# Changing a minibinder against a putative pterin-4-alpha-carbinolamine dehydratase

The target was a putative pterin-4-alpha-carbinolamine dehydratase.

Target sequence: MTEKLTDPAQNADLAPLLKNGWELSDGQDAITKSFKFDDFVGAFGWMAKAAIHAEKMDHHPEWSNVYNTVTVTLTTHDVDGLSPLDVQLAGKMDAL

Starting minibinder: DELEELLIRYFRILVEVQARARRSTRLIIEFPGGPHKFSREFLEELRRILEEAKARYPGELEAEMEYDEESGYWRVEIIKHRRR

Co-folded model of the target and the binder:
Amino acid sequence: MTEKLTDPAQNADLAPLLKNGWELSDGQDAITKSFKFDDFVGAFGWMAKAAIHAEKMDHHPEWSNVYNTVTVTLTTHDVDGLSPLDVQLAGKMDAL
Amino acid sequence: DELEELLIRYFRILVEVQARARRSTRLIIEFPGGPHKFSREFLEELRRILEEAKARYPGELEAEMEYDEESGYWRVEIIKHRRR
């Protein structure tokens, strides 16, 4: 179902995310963004909401939280790179 | 404490979503422990939630919750392994 994005640096669907703070990895196989909140409660609540989206999509991030900061990396292991699922989940996360 | 109860509800959601993931995935949560930041009851409940999840997903879920004396932070690490 999901297919690997070719040439992610030039991809039209990915471009808005890159302009909104997501960073493409050197190997073009992942995108990463840090989200900052006022405190731990805000970060934790945001993560819970994001996790619900990930569950519905059956597509999960690699992520970590340190106090008020959540660092998210999205990649699609099945294609050894990026897929539309990464773009979709990143968009959901930006909209929260 | 109402704040701690809210955090516990969020933690339950995060753990359950992690445990039900169908692919290998990792979640790390670090928060300050410092002198008396959170009640003993809160910390014990987080630990209980992790142990219950591990029991429900034997061999699929690794979870640890430890206090790092050097940094002063609690670290929770939850790893879901792909089913065979």
């Amino acid at each position: 179902m999901t297919e690997k994005l070719t040439d992610p640096a030039q991809n039209a669907d990915l471009a808005p995310l890159l302009k909104n703070g997501w960073e493409l990895s050197d190997g073009q196989d992942a995108i990463t963004k840090s989200f900052k909140f006022d405190d731990f409660v805000g970060a934790f609540g945001w993560m819970a909401k994001a996790a619900i989206h990930a569950e519905k999509m059956d597509h999960h991030p690699e992520w970590s939280n340190v106090y008020n900061t959540v660092t998210v990396t999205l990649t699609t292991h099945d294609v050894d790179g990026l897929s539309p699922l990464d773009v979709q989940l990143a968009g959901k996360m930006d909209a929260l | 404490d109402e704040l701690e109860e809210l955090l516990i509800r969020y933690f339950r959601i995060l753990v359950e979503v992690q445990a039900r993931a169908r692919r290998s995935t990792r979640l790390i949560i670090e928060f300050p422990g410092g002198p008396h930041k959170f009640s003993r009851e809160f910390l014990e409940e987080l630990r209980r939630i992790l142990e219950e999840a591990k029991a429900r997903y034997p061999g699929e879920l690794e979870a640890e919750m430890e206090y790092d004396e050097e940094s002063g932070y609690w670290r929770v690490e939850i790893i879901k392994h792909r089913r065979r």

Every structure and outcome described here was predicted by computation, with designs judged at the binding interface, and none was measured.

1. The first mutant carried R23E, in the binder loop between its first helix and first strand, where Arg23 had formed a salt bridge with the target's Asp78. Predicted affinity was higher, and this design became the current lead. Glu23 gave up the salt bridge and hydrogen bonded to the backbone of target His60 instead. A carboxylate is a good partner for a backbone NH, and this anchor may have been worth more than an ion pair between flexible side chains.

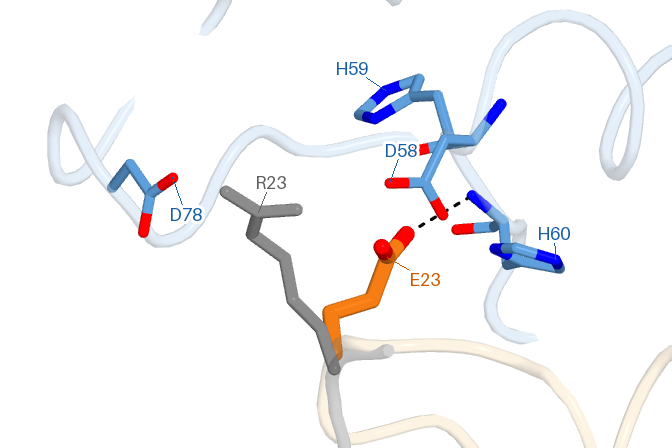
R23E with target Asp58, His59, His60 and Asp78, showing the old side chain in gray, the new one in orange and the target's residues in blue. Throughout, dashed lines are the polar contacts of just the one model drawn; the text follows the consensus of the predictions, so the two can differ.

2. Y10F removed the hydroxyl from a tyrosine in the binder's first helix, which lay against Phe44, Gly45 and Ala48 of a target helix. The result was a large predicted loss. Phe10 reached the same residues, but binder Leu7 lost touch with target Phe40, and binder Ile13 with target Ala48. A new contact between binder Tyr73 and target Tyr67 did not compensate. The helix may have settled differently, though the contacts did not reveal why the hydroxyl mattered.

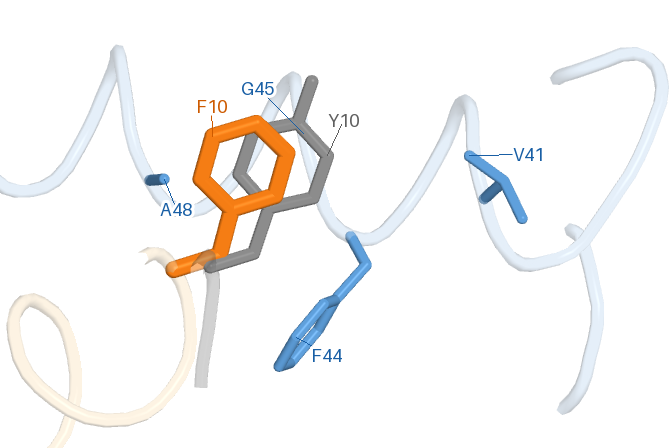
Y10F beside target Val41, Phe44, Gly45 and Ala48.

3. L6A shortened a leucine in the same binder helix that only grazed target Val41. Predicted affinity fell sharply. Ala6 made no lasting contact with the target, but so small a difference hardly explained the size of the drop. Leu6 may have supported the binder's own fold or sheltered the edge of the interface from water.

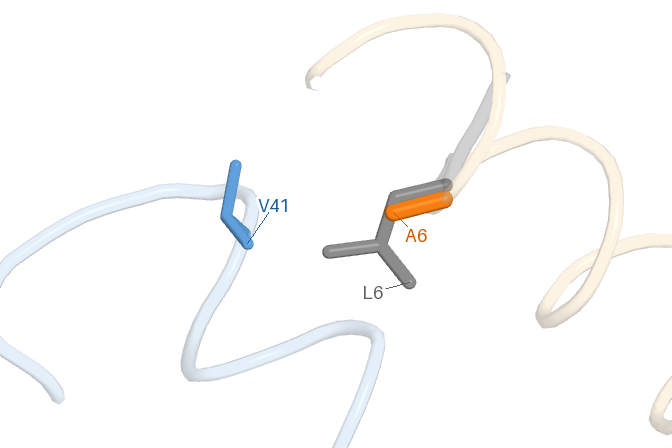
L6A and target Val41.

4. R26K and P32E changed the binder's first strand together. Arg26 had hydrogen bonded through its backbone to target Glu62 and paired with the backbone of target Trp63, while Pro32 rested on target Tyr67. The pair brought a large predicted loss. Lys26 kept the Trp63 pairing but not the Glu62 bond, and Glu32 had no stable contact, although binder Tyr73 now met Tyr67. Either change could have loosened its end of the strand.

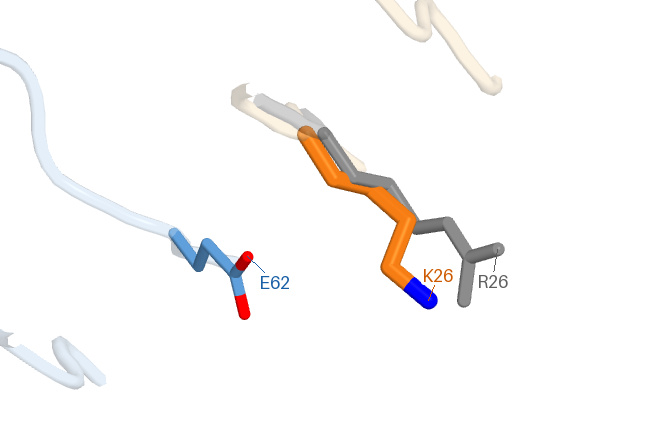
R26K next to target Glu62.

5. The next mutant combined L7V and F11M on the binder helix. Leu7 had nestled among target Phe40, Val41 and Phe44, and Phe11 had also leaned on Phe44. Predicted affinity was much lower. Val7 no longer reached Val41, Met11 still met Phe44, and binder Ile13 came away from target Ala48. A shorter branch and a flexible chain in place of a ring probably covered this hydrophobic patch less well, though their effects could not be separated.

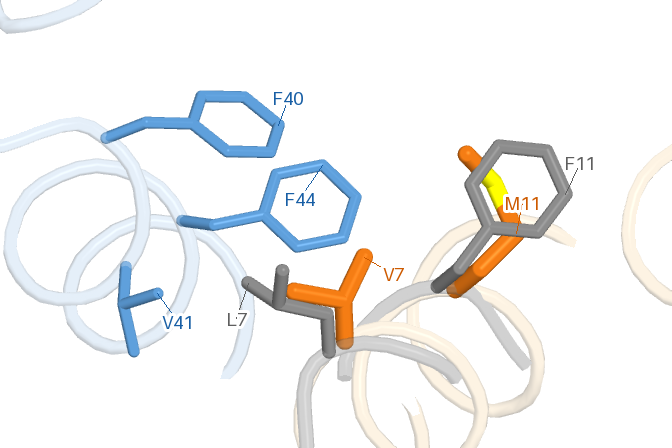
L7V and F11M with target Phe40, Val41 and Phe44.

6. I13T was paired with S24A. In the binder helix, Ile13 had sat against target Ala48, while Ser24 in the following loop had only brushed target Glu62 and His77. A large predicted loss followed. Thr13 made just faint contact with target Ala48 and Ile52, Ala24 stayed as peripheral as the serine, and binder Glu23 lost its bond to target His60. Reduced nonpolar contact at 13 and a disturbed loop at 24 were both plausible causes.

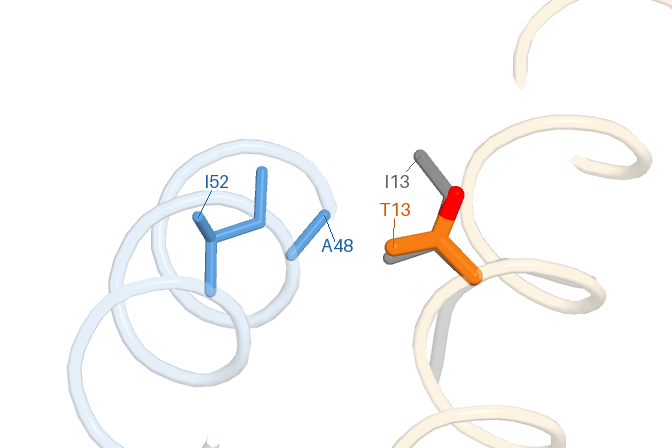
I13T near target Ala48 and Ile52.

7. F11W and V17F enlarged two side chains of the binder helix. Phe11 had contacted target Phe44, and Val17 had contacted target Ala51 and Glu55. Predicted affinity was lower. Trp11 stayed on Phe44, and Phe17 extended its reach to target Ala54, His60, Pro61 and Trp63. Binder Ile29 also gained target Asn65. However, binder Leu7 left target Phe40, binder Arg22 left target Asp58, and the Glu23 bond to target His60 disappeared. The added bulk seemed to win new contacts by displacing existing ones.

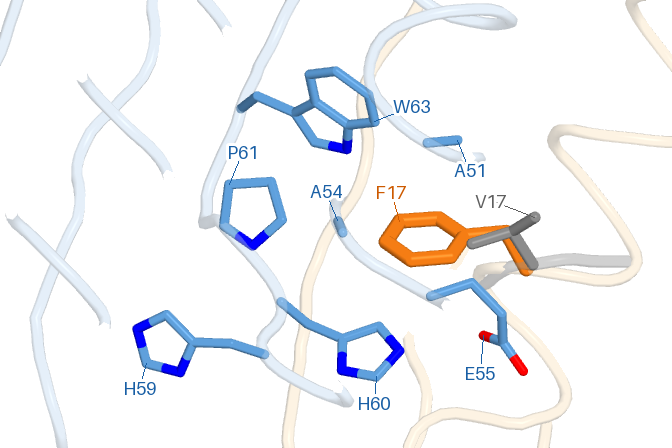
V17F among target Ala51, Ala54, Glu55, His59, His60, Pro61 and Trp63.

8. F38Y added a hydroxyl to a binder loop residue that made glancing contact with target Phe40. Predicted affinity was essentially unchanged, and the current lead stayed in place. Tyr38 touched Phe40 just as lightly, suggesting that this spot on the rim had room for a polar group but nothing useful for it to bond with.

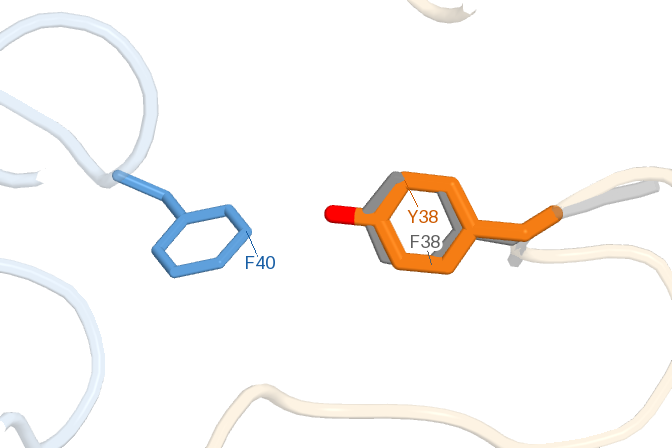
F38Y alongside target Phe40.

9. E30Q and P32T came together in the binder's first strand. Glu30 had paired its backbone with target Asn65 and Tyr67 and lain against Val66, and Pro32 had met Tyr67. This mutant gave a predicted loss. Gln30 preserved all of the glutamate's contacts, whereas Thr32 only skimmed Tyr67. Proline rings fit well against aromatic rings, so that weakened contact was a reasonable suspect, but the lost charge at 30 could also have contributed.

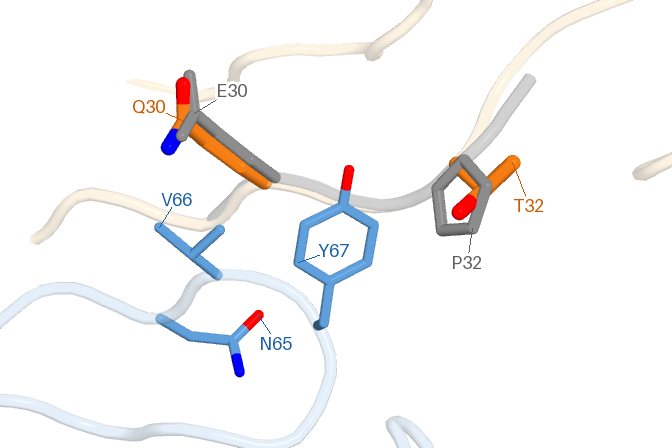
E30Q and P32T with target Asn65, Val66 and Tyr67.

10. E23R restored the binder's original loop arginine, and L27F enlarged a residue in its first strand. Glu23 had bonded to the backbone of target His60, and Leu27 had pressed against target Trp63. Predicted affinity was far lower. The complex could not be modelled reliably, so no new contacts could be assigned. Arg23 alone, in the starting design, had carried a smaller penalty, which suggested that Phe27 added to the damage, perhaps by crowding Trp63.

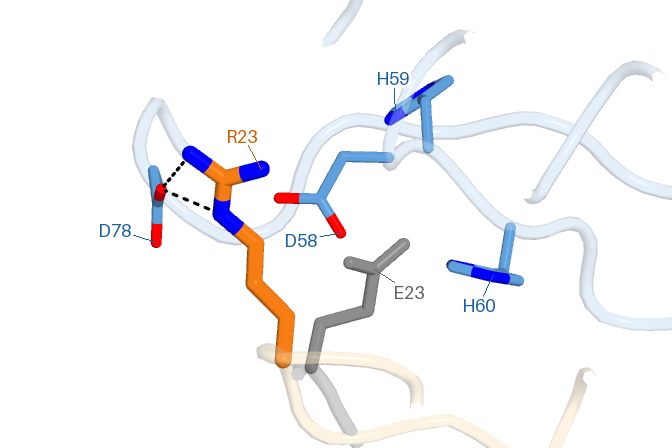
E23R with target Asp58, His59, His60 and Asp78.

11. E23G removed the binder loop side chain that hydrogen bonded to the backbone of target His60. The outcome was a predicted loss. Gly23 held no steady contact, binder Thr25 lost its bond to the backbone of target Pro61, and binder Ile13 parted from target Ala48. Since both glycine and arginine fared worse here, glutamate probably contributed through its own hydrogen bond, beyond simply removing a positive charge. Glycine may also have made the loop floppier.

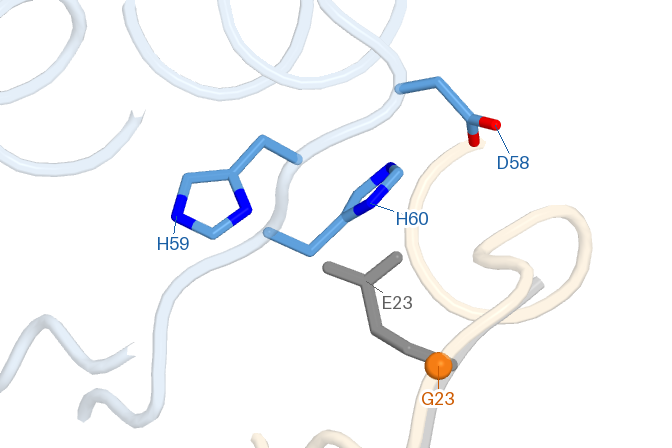
E23G near target Asp58, His59 and His60.

12. L14V shortened a binder helix residue that bridged Phe44, Met47 and Ala48 on the target's helix and Trp63 on its strand. Predicted affinity went down. Val14 kept the helix contacts but fell short of Trp63, and binder Thr25 slipped off target His60. New hydrogen bonds appeared from binder Val17, Gln18 and Ser24 to target His60, Trp63 and His77, respectively. They apparently could not make up for a less well filled hydrophobic pocket.

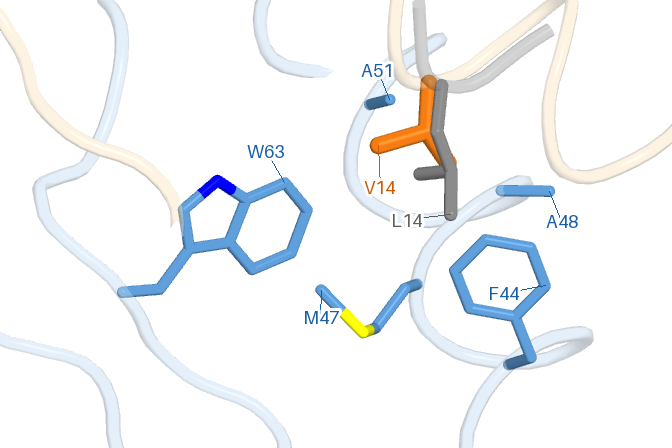
L14V with target Phe44, Met47, Ala48, Ala51 and Trp63.

13. I28V trimmed a binder strand residue whose backbone paired with target Trp63 and Asn65 and which also touched Ser64. There was no real predicted gain or loss, and the change was not kept. Val28 maintained all these interactions. Both side chains are beta-branched and suit a strand, and the position seemed to work mainly through its backbone.

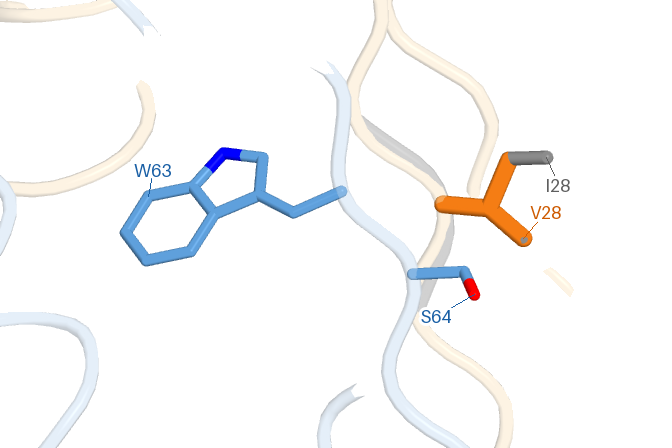
I28V beside target Trp63 and Ser64.

14. L7W in the binder helix was combined with E30H in its strand. Leu7 had contacted target Phe40, Val41 and Phe44, while Glu30 ran along target Asn65, Val66 and Tyr67. The predicted loss was large. His30 retained the strand pairing and added a bond to the Asn65 backbone, and binder Glu23 gained one to target His59. Trp7, however, missed Phe44, and binder Ile13 lost target Ala48. An oversized ring may have unseated the helix, though neither change was tested alone.

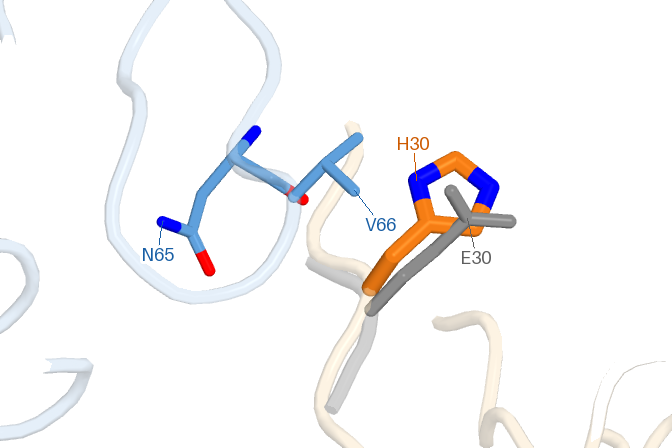
E30H with target Asn65 and Val66.

15. The next mutant joined L3V and H36G. Leu3, near the start of the binder helix, had rested on target Val41, and His36, in a binder loop, had no consistent target contact. Predicted affinity rose, and this design took over as the current lead, carrying both changes along with R23E. Val3 only brushed Val41 and Gly36 remained clear of the target, so the contacts did not explain the gain. Glycine might have eased a turn, or valine might have let the helix settle.

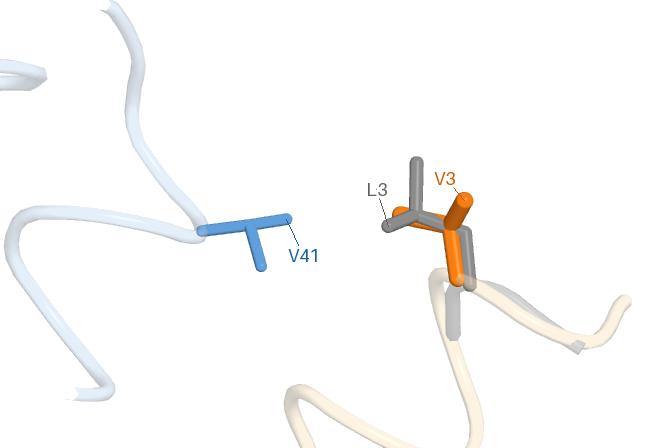
L3V and target Val41.

16. R82K altered a residue near the binder's C-terminus that formed a salt bridge with target Asp78. Predicted affinity stayed about level, so the current lead kept its arginine. Lys82 preserved the positive charge but made only marginal contact with Asp78. This salt bridge between loops probably contributed little, or a nearby positive charge was enough.

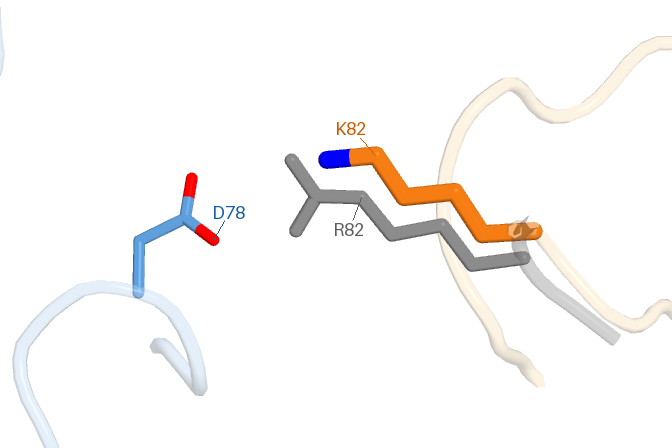
R82K next to target Asp78.

17. R20Y replaced the arginine at the end of the binder's first helix, which both lay against target Glu55 and formed a salt bridge with it. This produced a predicted loss. Tyr20 still touched Glu55 but, being neutral, could not form the ion pair. Charge appeared to matter here, perhaps because the bridge fastened the end of the binder helix directly to the target's helix.

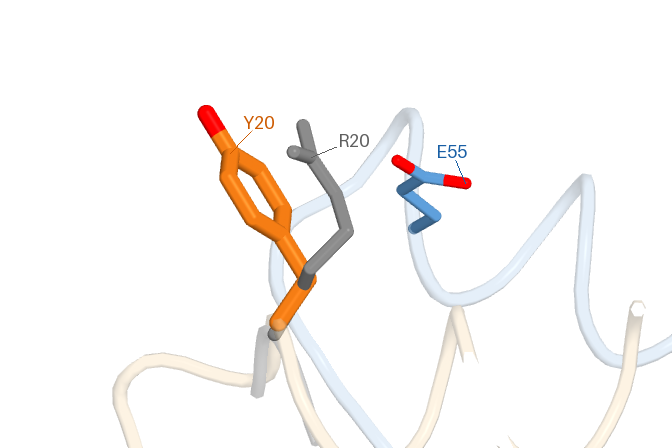
R20Y facing target Glu55.

18. I29H and E30T changed neighbors in the binder strand. Ile29 had contacted target Phe40, Phe44 and Asn65, and Glu30 had paired with the backbone of target Asn65 and Tyr67 while touching Val66. Predicted affinity was lower than for the current lead. Thr30 kept its predecessor's contacts. His29 held Phe44, reached target Met47 and hydrogen bonded to Asn65, but it lost Phe40, and binder Leu14 lost Phe44. A polar ring probably suited this greasy patch poorly, although Thr30 may have shared the responsibility.

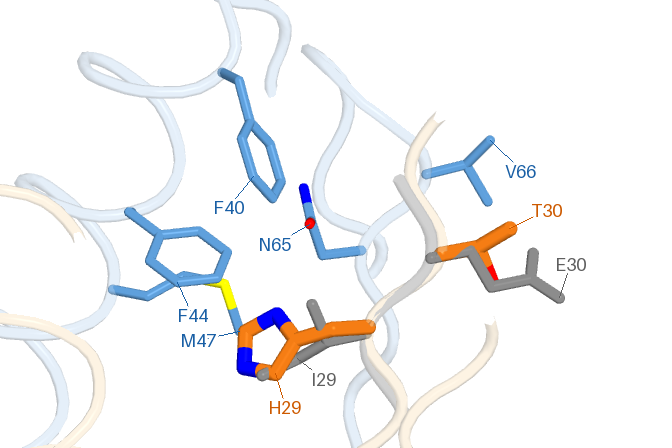
I29H and E30T with target Phe40, Phe44, Met47, Asn65 and Val66.

19. I29P put a proline in the binder strand, where Ile29 touched target Phe40, Phe44 and Asn65. Predicted affinity dropped steeply. Pro29 retained only Phe44, and binder Arg26 lost its backbone bond to target Glu62. Like histidine, proline failed to reach Phe40. It also lacks a backbone NH and fits poorly within a sheet, so it probably distorted the strand as well.

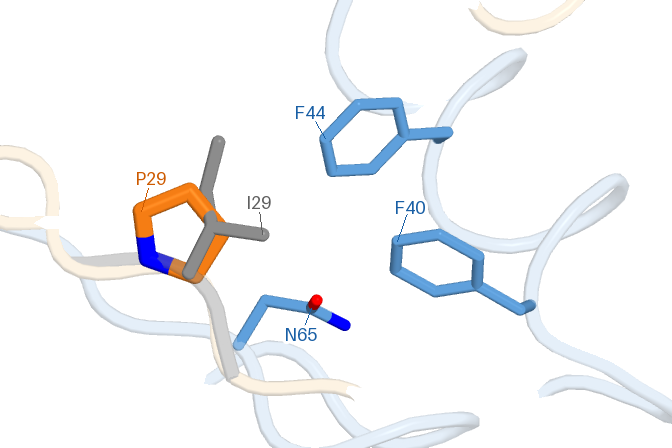
I29P with target Phe40, Phe44 and Asn65.

The best design overall was mutant 15, carrying L3V, R23E and H36G. Its predicted affinity was much higher than that of the starting design, and its interface was modelled with confidence.

Final minibinder: DEVEELLIRYFRILVEVQARARESTRLIIEFPGGPGKFSREFLEELRRILEEAKARYPGELEAEMEYDEESGYWRVEIIKHRRR

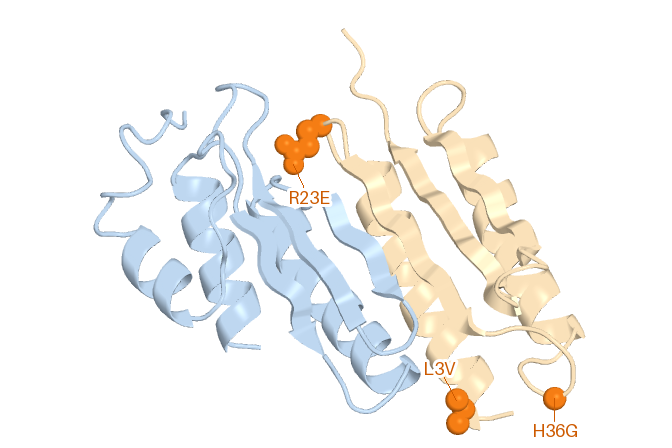
The final complex, with the target in pale blue, the binder in pale orange and the side chains that differ from the start as orange spheres.

Against this target, the predictions favored a binder helix that covered the hydrophobic surface formed by target Phe40, Val41, Phe44, Met47, Ala48 and Trp63. Binder Leu7, Tyr10, Phe11, Ile13, Leu14 and Val17 carried that face. The clearest preferences were for tyrosine at 10, leucine's reach at 14, and leucine at the neighboring position 6, despite its slight contact. Mutants with smaller or bulkier residues elsewhere on the face also fared worse, though those changes came in pairs.

The predictions also favored a binder strand, from Arg26 to Glu30, paired with the target backbone from Trp63 to Tyr67. It did best with aliphatic side chains at 27 and 29 and with Pro32 against target Tyr67, while either isoleucine or valine served at 28. Between helix and strand, the preferred polar anchors were binder Arg20, for target Glu55, and binder Glu23, for the backbone of target His60. Binder positions 38 and 82 tolerated conservative swaps, and Val3 and Gly36 were favored as a pair for reasons that remained unclear.

The predictions argued against proline at binder position 29, against giving up either polar anchor, and against trading a snug hydrophobic fit for extra bulk or scattered new hydrogen bonds.